# Reading a minibinder interface, mutation by mutation

A tryptophan stands out on the strands that form this binding site, among threonine, leucine and several arginines. The target is a histidine kinase-like ATPase domain-containing protein from Nonomuraea, possibly just one domain of it, and the binder is a helical, 64-residue minibinder.

Target sequence: MGNSEVVLWRSTTLRRDARTSWHARQATGLWLADHDPAVRSDALQIVAELVANVVQHVPNGRGRNWVGLRLGFGDGFVRLEVIDPGTPSPVPCFAPRQAGPLAESGRGLGIVACLSLRQGTRLLAGGRRVVWADVAAG

Starting binder: MSKEELKKYFLKYGFKYLKKLGYSDEESKRLAQKAYDMAVASGMKIPEDQIEFQAEIMVDYALE

All structures and effects here come from computation rather than experiment. Each candidate mutates the reference, meaning the best design so far, and is compared with it. Residues belong to the binder unless marked as the target's.

## Gln50→Ile

Q: Gln50→Ile: keep or toss, on predicted binding?

A: Either. Predicted binding is about the same, so the reference stays. In helix 3, Gln50 hydrogen-bonds to target Thr13 and rests against target Trp66. Isoleucine retains only packing with that threonine, which suggests the hydrogen bond is dispensable.

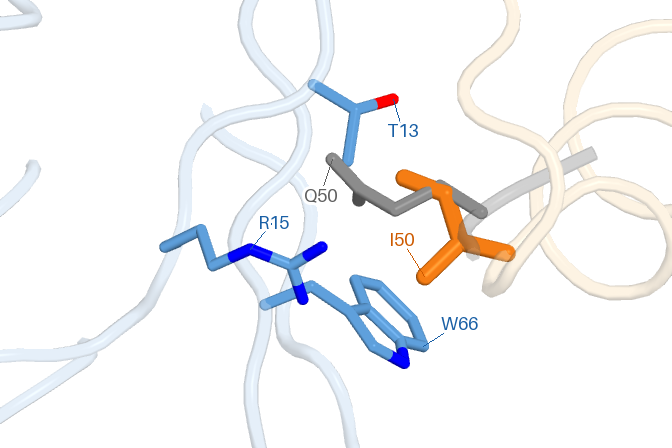
Gln50→Ile, with the old side chain gray, the new one orange, and target Thr13, Arg15 and Trp66 blue. Only one of the repeated predictions is pictured each time, with dashes for its possible hydrogen bonds; only those that persist from model to model count as bonds in the text.

## Glu56→Asp and Leu63→Tyr

Q: Should I expect Glu56→Asp with Leu63→Tyr to boost binding?

A: No, expect a steep decline; both are dropped. In helix 3, Glu56 forms a salt bridge with target Arg128, while Leu63 grazes target Ala125. The candidate cannot be placed reliably on the target, so contacts cannot tell us whether the shorter acid or the bulkier ring is responsible.

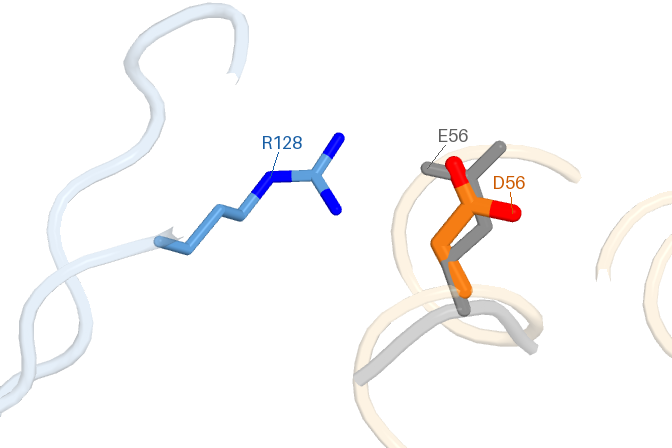
Glu56→Asp, overlaid on the reference's pose, with target Arg128.

## Lys45→Arg and Tyr61→Leu

Q: Any predicted binding benefit from Lys45→Arg with Tyr61→Leu?

A: None. The pair is a predicted liability and is discarded. Loop position 45 only brushes target Thr12 either way. Tyr61, in helix 3, lies against target Arg70, Glu81 and Leu124 and hydrogen-bonds to the glutamate, whereas leucine reaches only the arginine. That loss is the likelier cause, though it is not isolated.

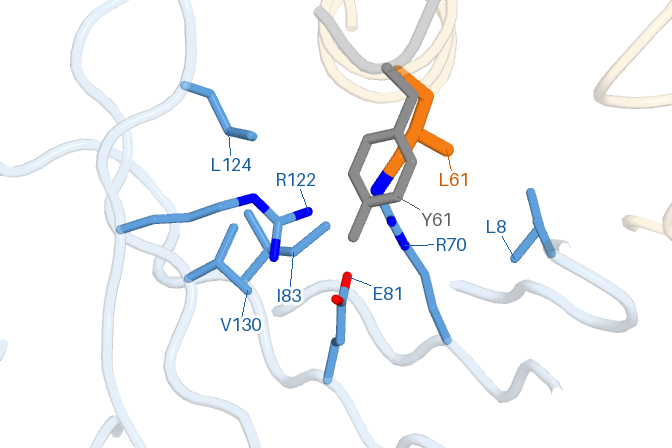
Tyr61→Leu among target residues including Arg70, Glu81 and Leu124.

## Asp49→Glu

Q: Is the Asp49→Glu candidate predicted to be a stronger binder?

A: No, it is predicted to bind about as well, and the reference stands. Asp49, in helix 3, hardly meets target Trp66. The longer glutamate packs against that ring and forms a salt bridge with target Arg15, yet these contacts bring no clear advantage.

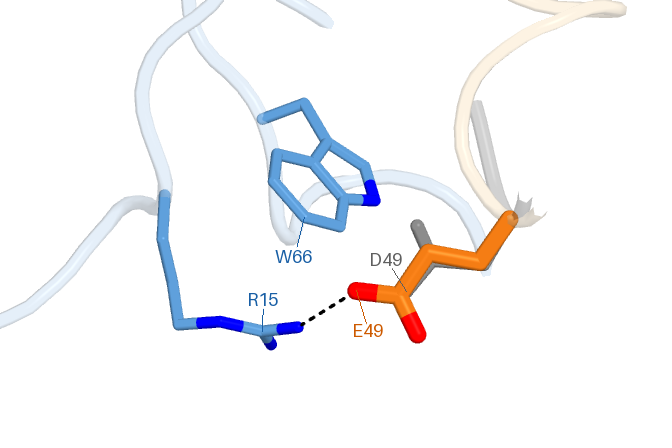
Asp49→Glu beside target Arg15 and Trp66.

## Leu21→Val and Glu64→Arg

Q: Leu21→Val with Glu64→Arg: keep or toss?

A: Toss; predicted binding worsens sharply. Leu21, in helix 1, skims target Ala125, and the terminal Glu64 pairs with target Arg122. Reversing that charge could cause repulsion, but the candidate's placement is uncertain and neither mutation is tested alone.

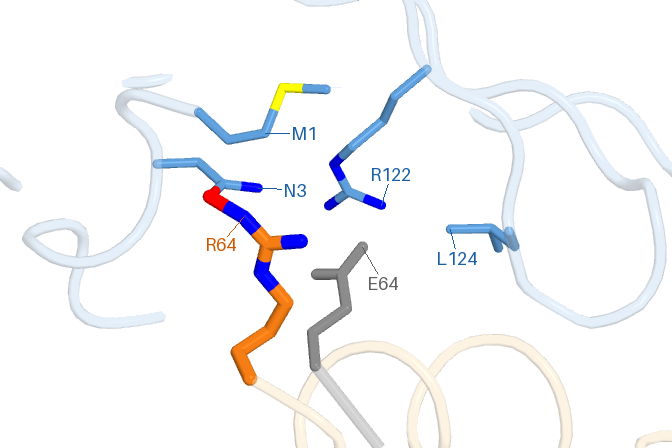
Glu64→Arg with target Met1, Asn3, Arg122 and Leu124.

## Gln50→Ala

Q: Should I expect Gln50→Ala to boost binding?

A: Yes, a large boost is predicted, and this candidate becomes the reference. Alanine gives up glutamine's hydrogen bond and packing with target Thr13 but still touches target Trp66. Since the larger isoleucine brings no gain, a small side chain may let helix 3 settle more comfortably against the tryptophan.

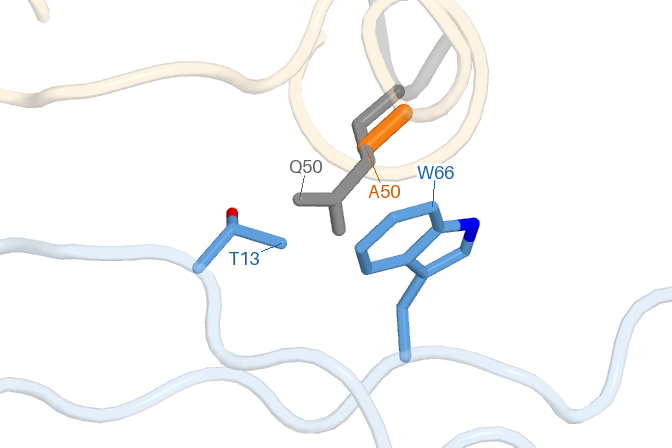
Gln50→Ala beside target Thr13 and Trp66.

## Lys45→Tyr

Q: Any predicted binding benefit from Lys45→Tyr?

A: No benefit and no harm are predicted, so lysine stays. It skims target Ser11, Thr12 and Thr13 from its loop, and tyrosine only grazes the last of these. The ring apparently finds little to rest on.

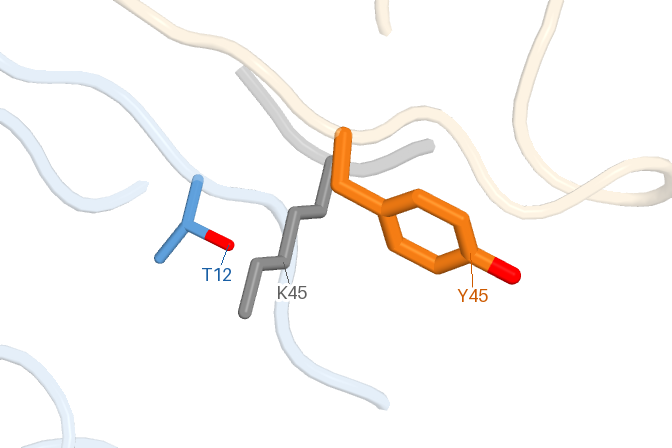
Lys45→Tyr near target Thr12.

## Ser42→Val

Q: Is the Ser42→Val candidate predicted to be a stronger binder?

A: No, it is modelled as weaker and is set aside. Ser42, in helix 2, lies against target Arg10 and Ser11, sharing a backbone-to-backbone hydrogen bond with the latter. Valine adds packing with target Leu8 and Trp9 but loses that bond. Hydrogen bonds from Asp60 to target Gly126 and from Tyr61 to target Glu81 also disappear, suggesting that the branched side chain shifts the binder.

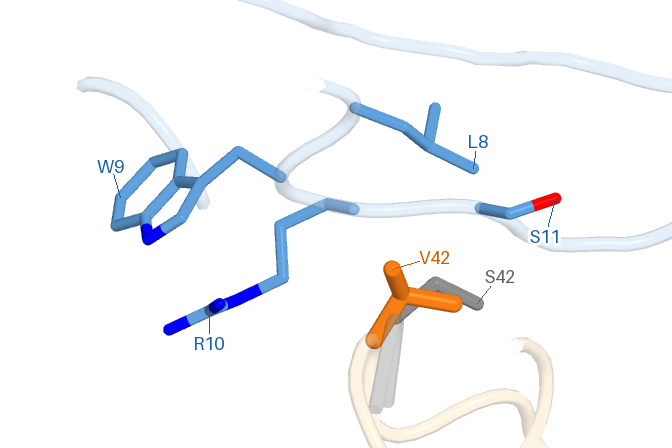
Ser42→Val along target Leu8, Trp9, Arg10 and Ser11.

## Phe53→Ile

Q: Phe53→Ile: keep or toss, on predicted binding?

A: Toss; predicted binding worsens greatly. From helix 3, Phe53 spans target Thr13, Trp66, Val67, Gly68 and Arg128, while isoleucine touches only the tryptophan. Glycine's lack of a side chain probably leaves a hollow that the broad ring fills better.

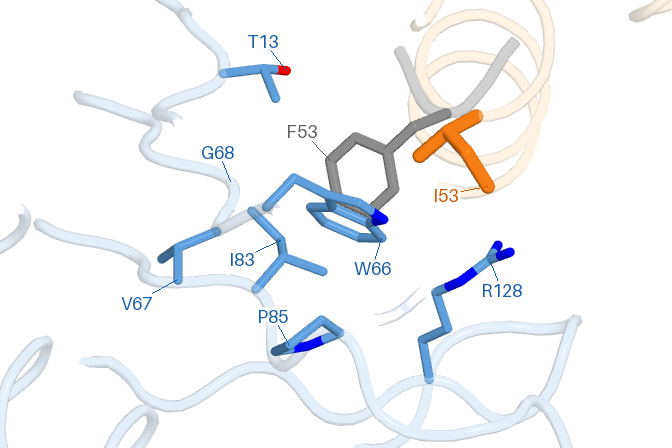
Phe53→Ile with target residues including Thr13, Trp66, Gly68 and Arg128.

## Tyr61→Glu

Q: Should I expect Tyr61→Glu to boost binding?

A: No, expect a large decline, so tyrosine stays. Glutamate gains a salt bridge with target Arg70 and touches target Leu8, but loses packing with target Ile83 and Leu124 and the hydrogen bond to target Glu81. As with leucine, the missing ring and hydroxyl may explain the result.

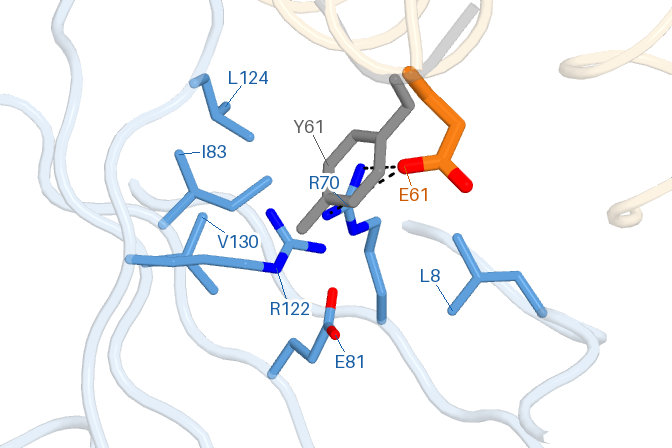
Tyr61→Glu among target residues including Leu8, Arg70, Glu81 and Ile83.

## Gln54→Arg

Q: Any predicted binding benefit from Gln54→Arg?

A: None. It is a major predicted liability and is dropped. Gln54, in helix 3, hydrogen-bonds to target Thr13, while arginine bonds to target Ser11 instead. A long, positive side chain may fit poorly on this arginine-rich surface.

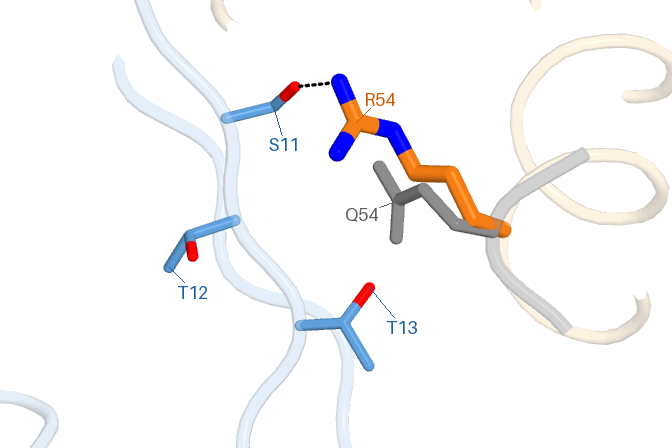
Gln54→Arg beside target Ser11, Thr12 and Thr13.

## Phe53→Thr

Q: Is the Phe53→Thr candidate predicted to be a stronger binder?

A: No, it is computed to be far weaker, and the reference holds. Of the ring's partners, small, polar threonine keeps only target Trp66. A new contact between Ile57 and target Arg128 evidently cannot replace the lost coverage.

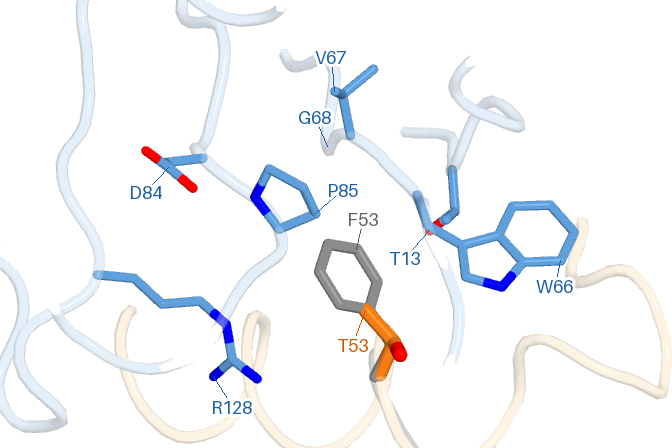
Phe53→Thr with target residues including Trp66, Gly68 and Arg128.

## Phe53→Leu

Q: Phe53→Leu: keep or toss, on predicted binding?

A: Toss; predicted binding falls steeply. No dependable bound arrangement emerges, so leucine's contacts are unknown. Taken with isoleucine and threonine, it suggests that the patch around target Trp66 and Gly68 needs a flat aromatic shape as well as hydrophobicity.

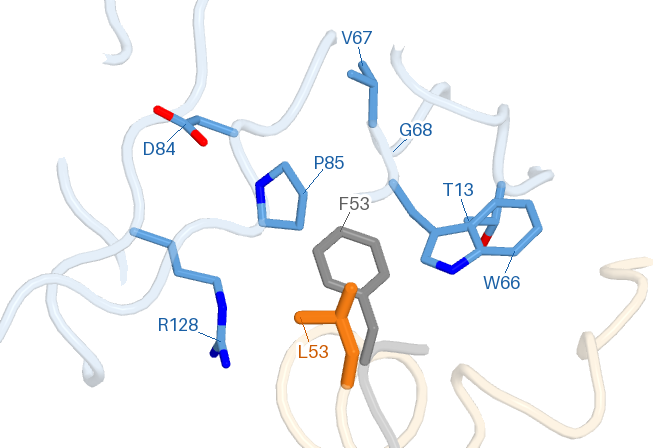
Phe53→Leu with target residues including Thr13, Trp66 and Gly68.

## Lys12→Asp and Asp49→Glu

Q: Should I expect Lys12→Asp with Asp49→Glu to boost binding?

A: Yes, a boost is predicted, and both enter the reference. Position 12, in helix 1, has no lasting target contact either way. In the Ala50 design, Asp49 already pairs with target Arg15 and meets target Trp66, as glutamate does. Elsewhere, Ser42 gains a hydrogen bond to target Ser11. Added negative charge may suit the target's arginines, but neither mutation earns sole credit, since Asp49→Glu's neutral result comes from a different reference.

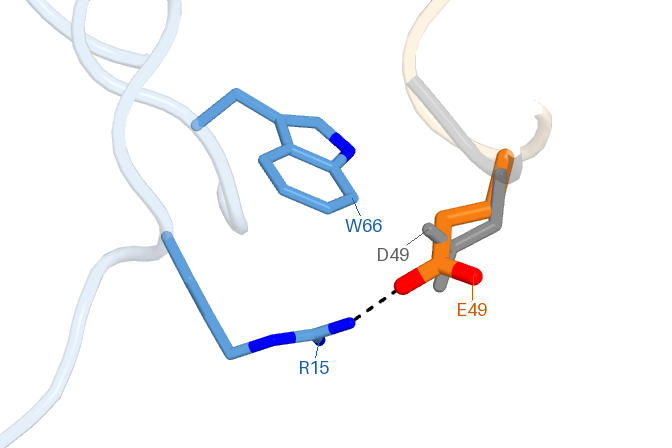
Asp49→Glu with target Arg15 and Trp66.

## Ile46→Arg and Glu56→Arg

Q: Any predicted binding benefit from Ile46→Arg with Glu56→Arg?

A: None. The pair is a severe predicted liability and is discarded. Loop position 46 makes no persistent target contact before or after. At position 56, the salt bridge with target Arg128 gives way to neighbouring positive charges. Repulsion is a plausible cause, though the loop mutation may contribute.

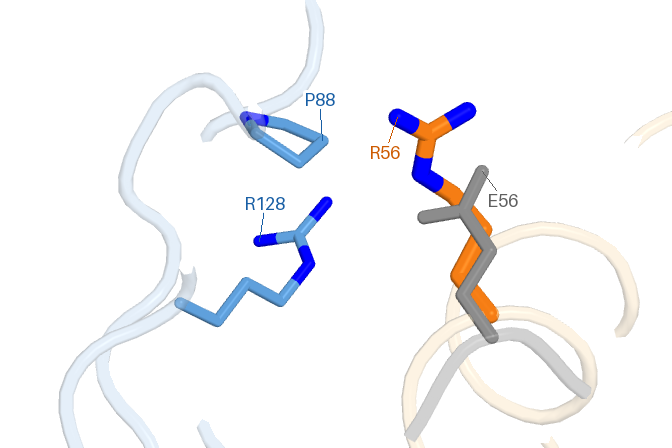
Glu56→Arg near target Pro88 and Arg128.

## Ala50→Phe

Q: Is the Ala50→Phe candidate predicted to be a stronger binder?

A: No, it is predicted to be weaker, so alanine stays. Phenylalanine keeps the contact with target Trp66 and adds target Thr13 and Arg15. However, Glu49 loses the tryptophan, and Phe53 loses target Thr13 and Val67. The new ring seems to crowd its neighbours.

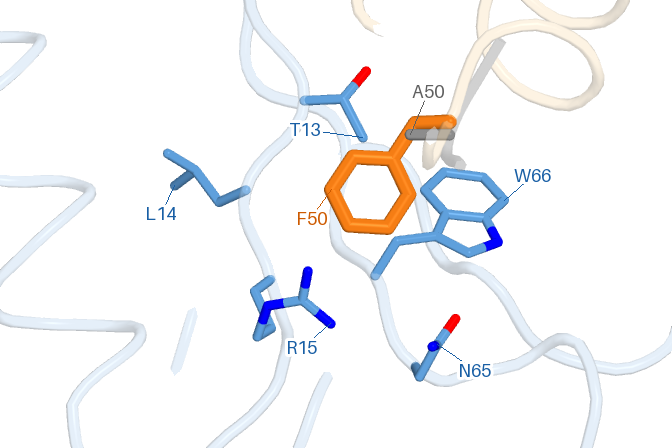
Ala50→Phe among target residues including Thr13, Arg15 and Trp66.

## Ile51→Val

Q: Ile51→Val: keep or toss, on predicted binding?

A: Either. Predicted binding is essentially unaffected, and the reference is unchanged. Although position 51 is in helix 3, neither side chain consistently reaches the target, which probably explains the tolerance.

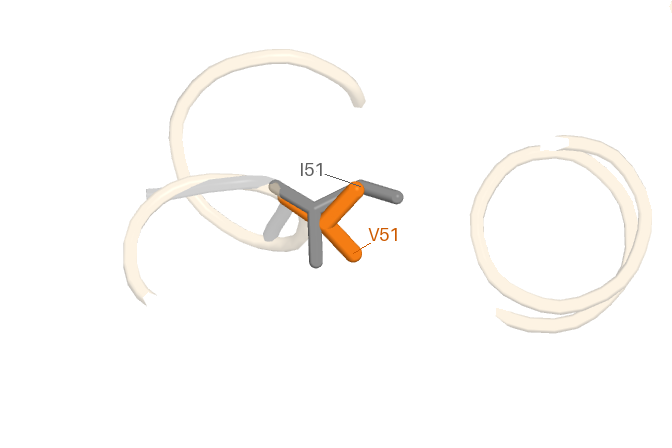
Ile51→Val, with no target residue near enough to draw.

## Lys45→Pro

Q: Should I expect Lys45→Pro to boost binding?

A: No, expect little change, so it is not adopted. Lysine brushes target Thr12 and Thr13, while proline rests against the former. As with tyrosine, this peripheral position seems to matter little.

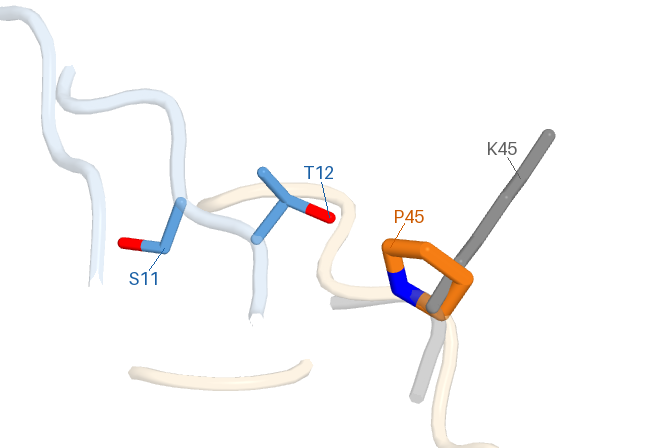
Lys45→Pro beside target Ser11 and Thr12.

## Pro47→Ser

Q: Any predicted binding benefit from Pro47→Ser?

A: Yes, a predicted benefit, making this candidate the reference. Pro47 leans on target Trp66 from the loop, whereas serine has no stable target contact. The contacts do not explain the gain, though a more flexible loop might help helix 3 settle.

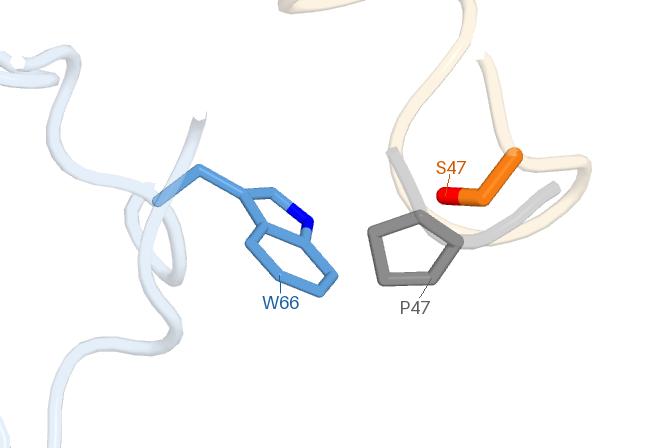
Pro47→Ser near target Trp66.

## The resulting design and the target's preferences

The best design carries Lys12→Asp, Pro47→Ser, Asp49→Glu and Gln50→Ala, and is predicted to bind far better than the start.

Final binder: MSKEELKKYFLDYGFKYLKKLGYSDEESKRLAQKAYDMAVASGMKISEEAIEFQAEIMVDYALE

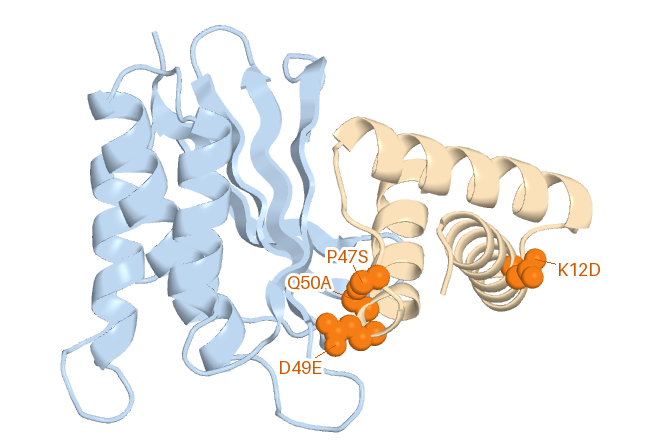
The whole final complex, with the target pale blue, the binder pale orange and side chains that differ from the start as orange spheres.

The predictions favor an interface carried by helix 3 and two aromatic residues. Phe53 covers the patch around target Trp66 and Gly68, while Tyr61 combines ring packing with a hydrogen bond to target Glu81. Small residues do best at two other contacts: alanine at 50, beside the target's tryptophan, and serine at 42, where helix 2 hydrogen-bonds to target Ser11. In the loop, serine is preferred to proline at 47.

They also favor acids facing the target's arginines, with Glu49, Glu56 and Glu64 meeting target Arg15, Arg128 and Arg122 respectively, although the evidence comes largely from paired mutations. Neutral Gln54 bonds to target Thr13, and Asp60 to the backbone of target Gly126.

The predictions argue against replacing either aromatic ring with a smaller side chain, adding bulk at 42 or 50, or placing arginine at 54 and probably at 56 or 64. Extra contacts are a poor trade on this target when they displace the aromatic packing or the backbone hydrogen bonds.